# Fitting a minibinder to a Pseudomonas lysozyme inhibitor

An arginine stands out in this binding site, offering both a positive charge and a long stalk for other side chains to lean against. It lies on a strand of the target, a Pseudomonas protein containing a C-type lysozyme inhibitor domain.

Target sequence: MKGLLALVALAALGGCSSMSSPQQNDPWNRWVCDSNAEVHWRYIDSAQKEVDVRLNQSDQVFRLKAEPGAASGTLYSNNVLAFVNKGSEGLIYWDATNDLIGRGCKAR

The starting design is a helical minibinder of 79 residues: NLSSLSLKEMERILKSIFYDIQFALAKSSKKNKKKILKLIKSALKILKEAEKNFSKEERKALAKYASQMDKFLEEIKKQ

Predicted starting complex, target first:
Amino acid sequence: MKGLLALVALAALGGCSSMSSPQQNDPWNRWVCDSNAEVHWRYIDSAQKEVDVRLNQSDQVFRLKAEPGAASGTLYSNNVLAFVNKGSEGLIYWDATNDLIGRGCKAR
Amino acid sequence: NLSSLSLKEMERILKSIFYDIQFALAKSSKKNKKKILKLIKSALKILKEAEKNFSKEERKALAKYASQMDKFLEEIKKQ
């Protein structure tokens, strides 16, 4: 177990010392699916072309890119995980197999 | 025109059908049963066309959609 900042580094900028760790201060959207799966997701950029996604209580962050051609809503995927955001409702599944993680995912 | 679709276009259409079914199931399987069956039928037509025009190796990426259509049929029959 490591203390996050045991020594006060006076580096005022902070931005250039981005740690490789997934620790981020940005707010996460918490969506819960009909399966009770939890999807924590957030936009990375203002153009909403990429999202970070975490599942349930896992620390693993999946970075997903918007794919063109979705009729309504937006598909984000990375060949491993796929997340569809259709406004107030989502779908999440394993991309390689189409195995469902959850449907009916909504803010809760 | 199904015979003019590339494998990439077929995969995109199958992916779109897959989400439409999933969102319809999330709302209500009973109210959407006819819509879901129509979507499954469309997907099966595309899969059959792919079998006519491409080898098993060429269409390997589409296999997950065939198995998924069977799972959807089972799900709406159970509900």
């Amino acid at each position: 177990m490591k203390g996050l900042l045991a020594l006060v580094a006076l580096a005022a900028l902070g931005g250039c010392s981005s740690m490789s760790s997934p620790q981020q201060n940005d707010p996460w959207n918490r969506w819960v699916c009909d399966s009770n799966a939890e999807v924590h997701w957030r936009y990375i950029d203002s153009a909403q072309k990429e999202v970070d996604v975490r599942l349930n209580q896992s620390d693993q962050v999946f970075r997903l890119k918007a794919e063109p051609g979705a009729a309504s809503g937006t598909l984000y995927s990375n060949n491993v995980l796929a997340f569809v955001n259709k406004g107030s409702e989502g779908l999440i599944y394993w991309d390689a197999t189409n195995d469902l993680i959850g449907r009916g995912c909504k803010a809760r | 025109n199904l015979s003019s679709l590339s494998l990439k276009e077929m995969e995109r259409i199958l992916k779109s059908i897959f989400y439409d079914i999933q969102f319809a199931l999330a709302k209500s399987s009973k109210k959407n049963k006819k819509k879901i069956l129509k979507l499954i039928k469309s997907a099966l037509k595309i899969l059959k066309e792919a079998e006519k025009n491409f080898s098993k190796e060429e269409r390997k990426a589409l296999a997950k959609y065939a198995s998924q259509m069977d799972k959807f049929l089972e799900e709406i029959k159970k509900q």

However plausible they look, all structures and binding effects here are computed, not measured. Each variant is made from, and compared with, the best design so far, called the working design.

## 1. p.Lys15Arg

Is the p.Lys15Arg variant a stronger binder?

Result: Yes, it is predicted to be stronger. In binder helix 1, Lys15 forms a salt bridge with target Glu67 and rests against Leu75. Arginine keeps these contacts, bridges to Asp95 and hydrogen-bonds to Ser77, while binder Tyr19 gains a hydrogen bond to the backbone of target Ala71. Arginine's broader polar tip may be what helps in this setting. The substitution is carried forward.

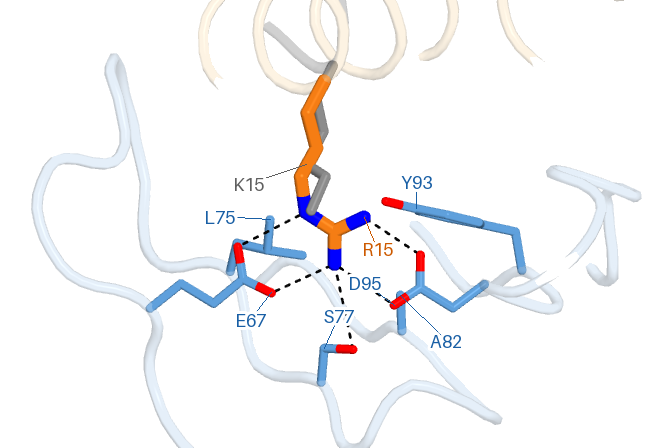
Close-up of p.Lys15Arg, with the old side chain gray, the new one orange and target residues, including Glu67, Leu75, Ser77 and Asp95, blue. Each close-up shows one of several predicted models, with close polar atoms joined by dashes; only those that persist from model to model count as bonds in the text.

## 2. p.Leu7Ala

If only improvements are worth keeping, does p.Leu7Ala qualify?

Result: It doesn't; predicted binding is flat. Neither side chain at this helix 1 position has lasting contact with the target, and Leu7 stays.

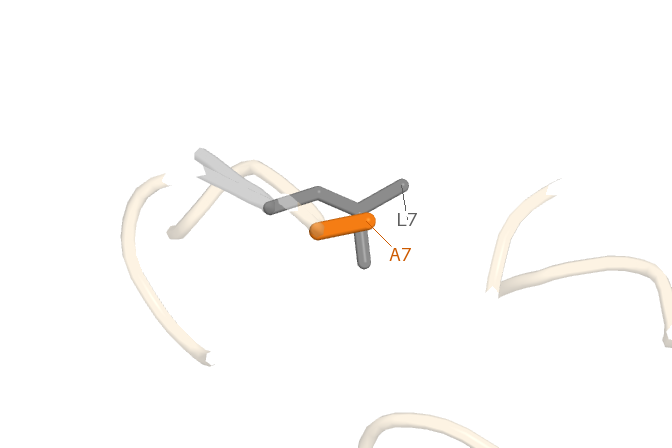
The p.Leu7Ala site, with no target residue close enough to draw.

## 3. p.Tyr19Ile

How would p.Tyr19Ile change the interaction with the target?

Result: It is predicted to strengthen it. Tyr19, in binder helix 1, hydrogen-bonds to the target backbone at Ala71 and Ser72 and lies against Leu75 and Val84. Isoleucine gives up the hydrogen bonds but extends the nonpolar contact to Leu91.

Binder Arg15 loses its salt bridges to target Glu67 and Asp95, and binder Lys64 its bridge to Asp95. A better fit to the hydrophobic strand surface seems to outweigh these losses. Ile19 joins Arg15 in the working design.

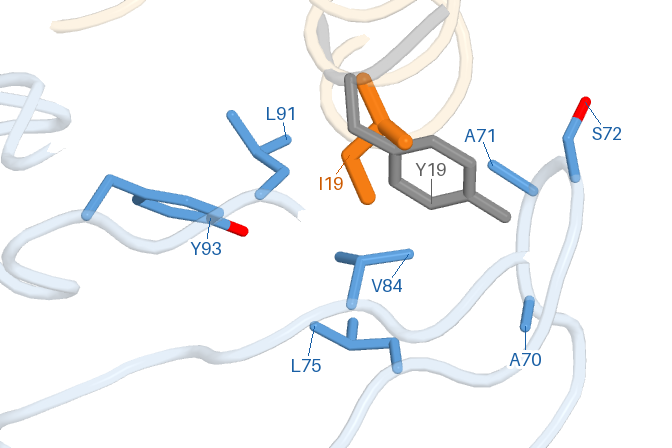
The p.Tyr19Ile site with target Ala71, Ser72, Leu75, Val84 and Leu91.

## 4. p.Leu44Trp

Does p.Leu44Trp make a stronger binder?

Result: No, it is expected to bind about as well. From binder helix 2, neither leucine nor the bulkier tryptophan steadily reaches the target. Leu44 remains.

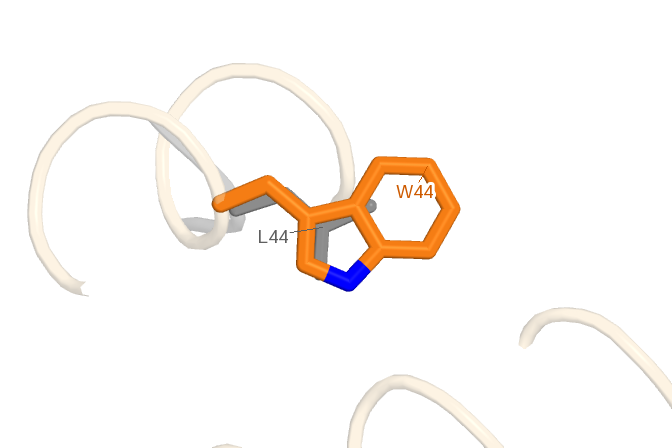
The p.Leu44Trp substitution, with no target residue in drawing range.

## 5. p.Tyr65Leu

On a budget reserved for better binders, does p.Tyr65Leu earn a place?

Result: It doesn't; computed binding goes down. Tyr65, in binder helix 3, only grazes target Asn98, whereas leucine settles against it. However, binder Lys64 loses its contact with Asn98 and its hydrogen bond to the target's Asp95 backbone. Binder Arg15 leaves target Leu75 and gains a salt bridge with Asp95. The closer local fit may come at the expense of more useful contacts, and Tyr65 stays.

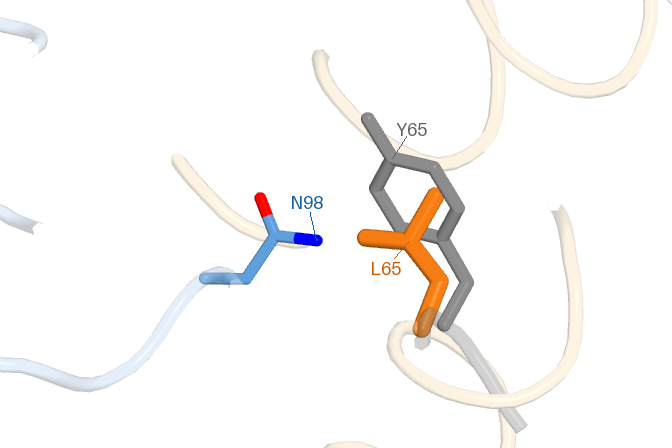
The p.Tyr65Leu site beside target Asn98.

## 6. p.Lys77Glu

What would p.Lys77Glu do to the interaction?

Result: The prediction is that it would change little. This charge reversal in binder helix 3 has no steady target partner before or after, and it is set aside.

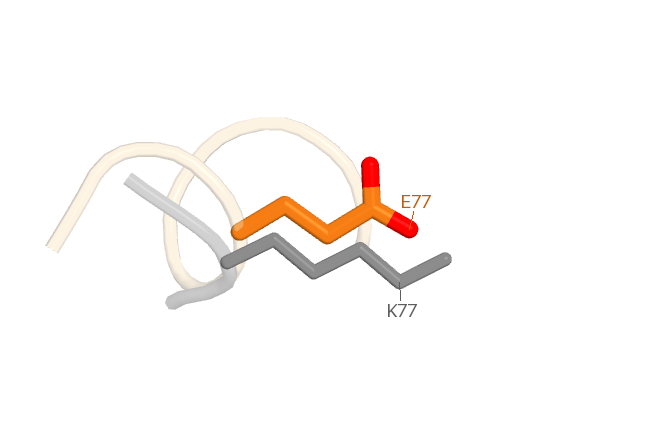
Close-up of p.Lys77Glu, with no target residue near enough to show.

## 7. p.Gln22Glu

Is the p.Gln22Glu variant a tighter binder?

Result: No, its modelled binding is about the same. Gln22, in binder helix 1, touches target Leu91 and hydrogen-bonds to Arg103, the site's prominent arginine. Glutamate keeps the Leu91 contact and turns the hydrogen bond into a salt bridge. The cost of drawing a charge out of water may cancel the added attraction. Gln22 is retained.

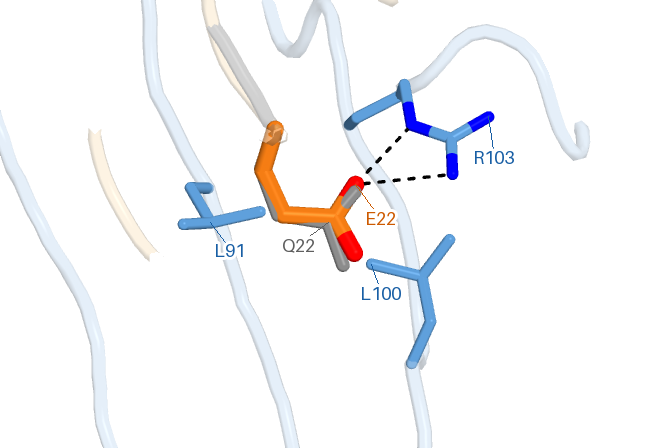
The p.Gln22Glu site with target Leu91, Leu100 and Arg103.

## 8. p.Ser16Asp

Does p.Ser16Asp qualify as an improvement?

Result: It doesn't; computed binding stays level. Ser16, in binder helix 1, sits against target Ala71, and aspartate reaches Ala70 too. Alanine side chains offer a carboxylate no charged partner, which may be why the extra contact adds little. Ser16 stays.

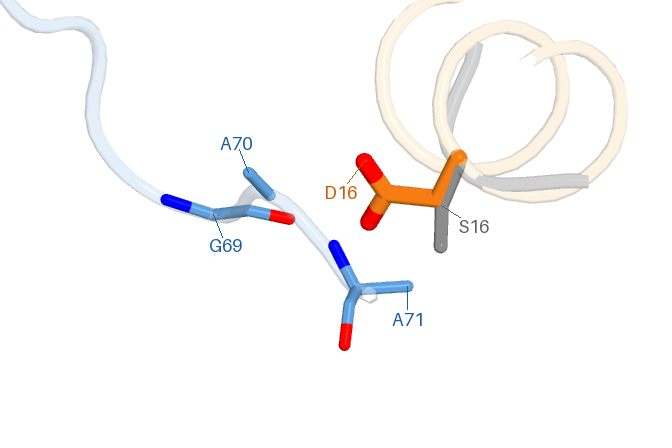
The p.Ser16Asp site alongside target Gly69, Ala70 and Ala71.

## 9. p.Lys48Arg

How would p.Lys48Arg affect binding?

Result: It is predicted to leave it much the same. The substitution preserves a positive charge in binder helix 2, where neither residue holds on to the target. It is not kept.

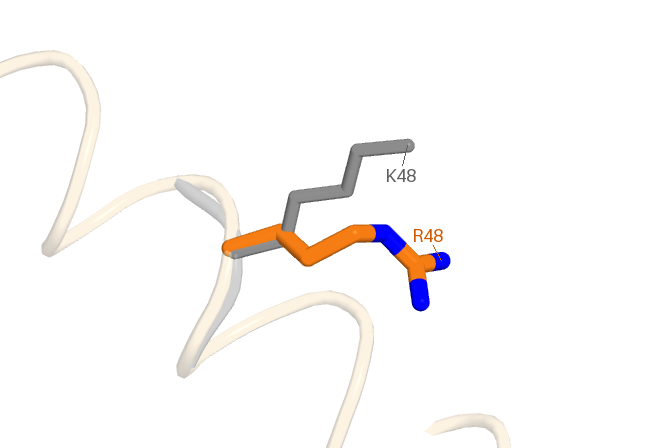
The p.Lys48Arg site, too far from any target residue for one to be drawn.

## 10. p.Ile19Val

Does the p.Ile19Val variant bind more strongly?

Result: No, it is predicted to bind about as well. Valine keeps target Val84 and Leu91 but trades Leu75 for Ala71, while binder Arg15 regains its salt bridges with Glu67 and Asp95. Either branched, nonpolar side chain appears to suit this patch, although the restored bridges could be offsetting a small loss. Ile19 remains.

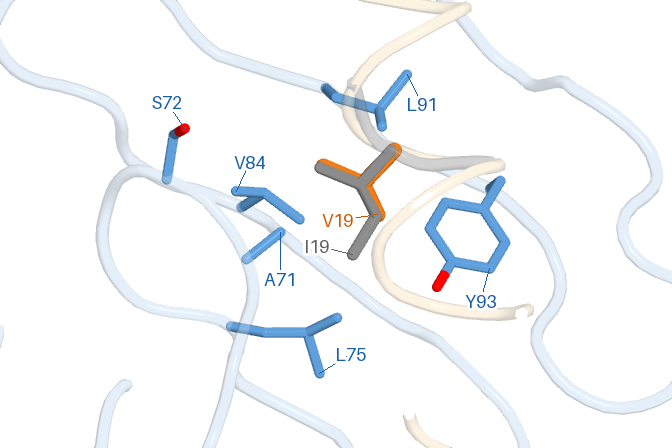
The p.Ile19Val site with target Ala71, Leu75, Val84 and Leu91.

## 11. p.Phe18Tyr

With room only for gains, does p.Phe18Tyr make the cut?

Result: It doesn't; modelled binding is flat. From binder helix 1, either ring lies against target Tyr93 and Asn98, and tyrosine's hydroxyl adds a hydrogen bond to the Asn98 backbone. Binder Arg15 also pairs with target Glu67, and binder Gln22 meets Leu100. The shared ring probably does the useful work, and Phe18 stays.

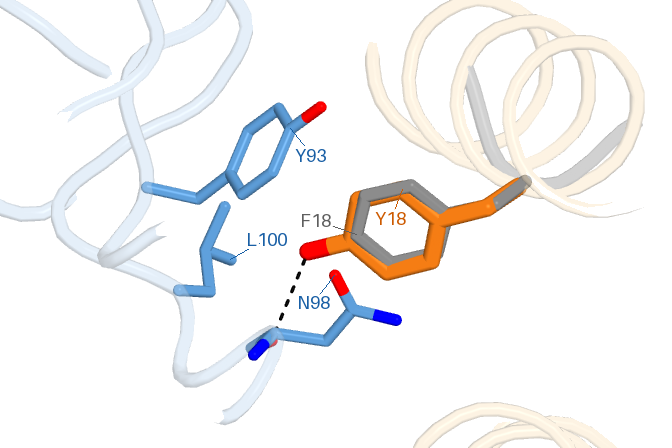
The p.Phe18Tyr site with target Tyr93, Asn98 and Leu100.

## 12. p.Asp20Thr

How would p.Asp20Thr alter the interaction?

Result: It is expected to make little difference. Asp20, in binder helix 1, hydrogen-bonds to target Ser72, while threonine merely brushes Ala71. Elsewhere, binder Arg15 and Lys64 gain salt bridges with target Glu67 and Asp95 respectively, and the backbones of binder Ser16 and target Gly69 form a hydrogen bond. Gains and losses may balance. Asp20 is retained.

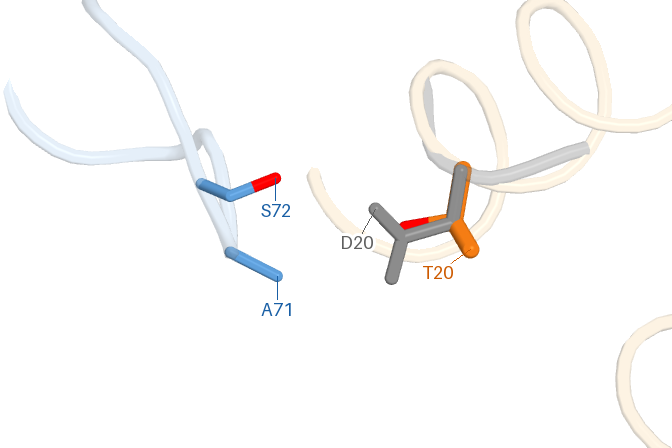
The p.Asp20Thr site beside target Ala71 and Ser72.

## 13. p.Arg15Asp

Is the p.Arg15Asp variant a stronger binder?

Result: No, it is predicted to be weaker. In the working design, Arg15 leans on target Leu75. The short aspartate loses that contact and only skims Tyr93 and Asn98. It also brings a negative charge near target Glu67, so both lost packing and repulsion are plausible causes. Arg15 stays.

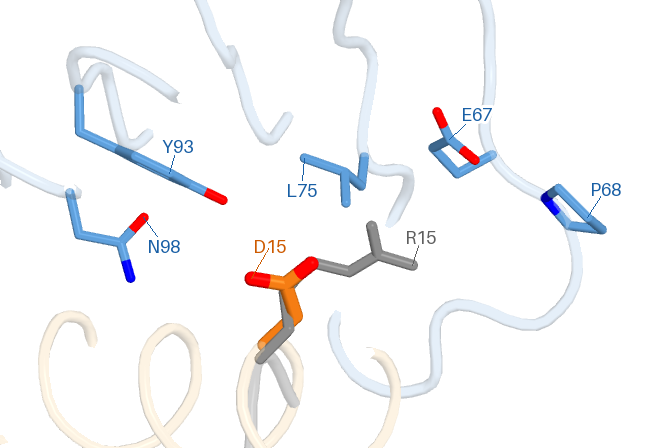
The p.Arg15Asp site with target Glu67, Leu75, Tyr93 and Asn98.

## 14. p.Lys64Ser

If better binding is the price of entry, does p.Lys64Ser qualify?

Result: It doesn't; predicted binding holds steady. Lys64, in binder helix 3, hydrogen-bonds to the backbone of target Asp95 and lies along Thr97 and Asn98. Serine keeps the Thr97 contact and hydrogen-bonds to Asn98 instead. Binder Tyr65 settles against Asn98, and binder Arg15 bridges to Glu67. This target loop seems to accept either arrangement, and Lys64 remains.

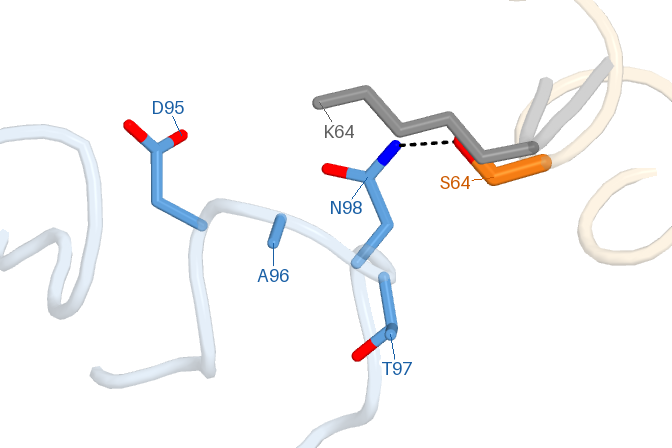
The p.Lys64Ser site with target Asp95, Ala96, Thr97 and Asn98.

## 15. p.Ala26Pro

How would p.Ala26Pro change the interaction?

Result: It is predicted to weaken it greatly. Ala26, in binder helix 1, nestles against target Arg103, whereas proline makes no lasting target contact. Binder Phe18 loses target Asn98, binder Lys27 its salt bridge with Glu89, and binder Lys64 its hydrogen bond to the Asp95 backbone. New contacts from binder Arg15 to Asp95 and binder Leu44 to Asn98 do not compensate.

Proline cannot donate the backbone hydrogen bond a helix relies on, so it probably distorts helix 1 and shifts the wider interface. Ala26 stays.

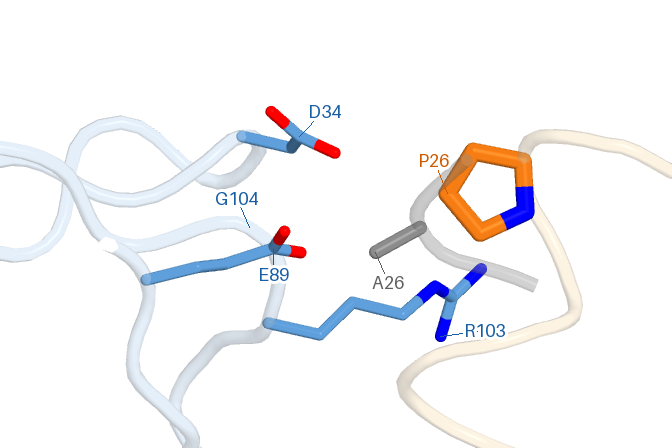
The p.Ala26Pro site with target Asp34, Glu89, Arg103 and Gly104.

## 16. p.Glu75Gln

Does p.Glu75Gln give a tighter binder?

Result: No, computed binding is about the same. Glu75, in binder helix 3, forms a salt bridge with target Arg103, which neutral glutamine hardly reaches. This suggests that the bridge contributes little overall. Glu75 is retained.

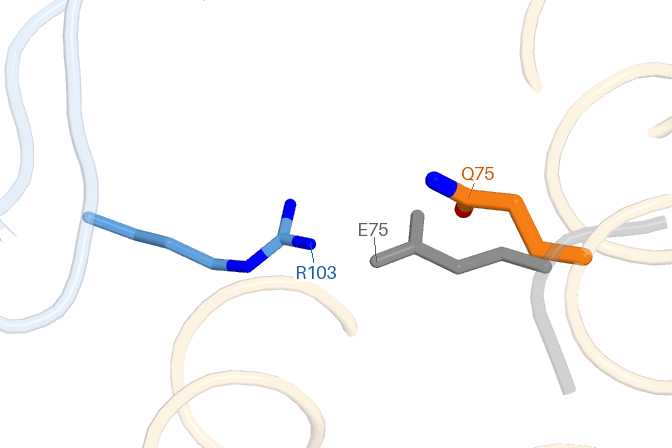
The p.Glu75Gln site beside target Arg103.

## 17. p.Arg15Gln

Does p.Arg15Gln belong on a shortlist of improvements?

Result: It doesn't; predicted binding is flat. Like arginine, glutamine rests against target Leu75. With Ile19 in the binder, a neutral side chain long enough to make that contact appears sufficient. The working design keeps Arg15.

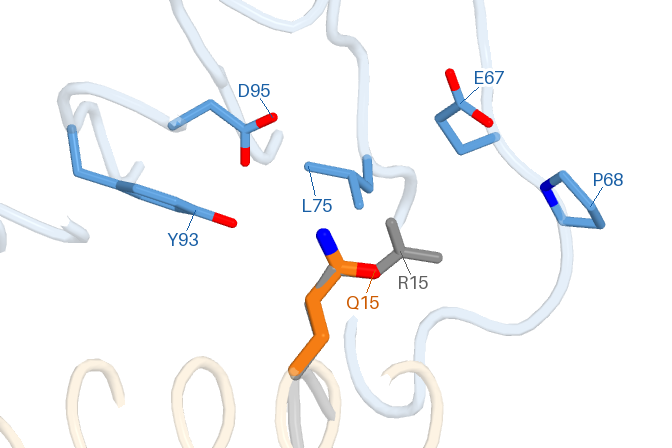
The p.Arg15Gln site with target Glu67, Leu75 and Asp95.

## What this target wants from a binder

The best design overall is p.Lys15Arg + p.Tyr19Ile. It is predicted to bind far better than the starting design, and its interface is modelled with confidence.

Final sequence: NLSSLSLKEMERILRSIFIDIQFALAKSSKKNKKKILKLIKSALKILKEAEKNFSKEERKALAKYASQMDKFLEEIKKQ

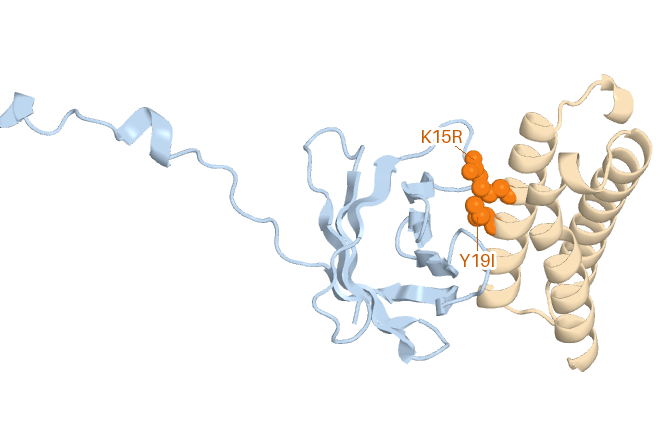
The whole final complex, with the target pale blue, the binder pale orange and the side chains changed by p.Lys15Arg + p.Tyr19Ile as orange spheres.

Binder helix 1 carries most of the interface. At position 19, the predictions favor a branched, nonpolar side chain against target Val84 and Leu91, with isoleucine ahead of tyrosine and valine about level with isoleucine. At position 15, they favor a long side chain that reaches Leu75. Arginine improves on lysine in the starting design, and glutamine roughly matches it once Ile19 is present.

Either phenylalanine or tyrosine serves at binder position 18, against target Tyr93 and Asn98. Binder Phe23 covers target Val84, Lys86 and Glu89 through Leu91, though no variant tests it. Target Arg103 is met by binder Gln22, Leu25, Ala26 and Glu75, and adding or removing a salt bridge there scarcely moves predicted binding.

From helix 3, binder Lys64 and Lys71 meet the target loop spanning Asp95 to Asp99, with serine also tolerated at position 64. The substitutions away from the interface bring no computed gain. The predictions argue against aspartate at binder position 15, leucine at 65 and, above all, proline at 26.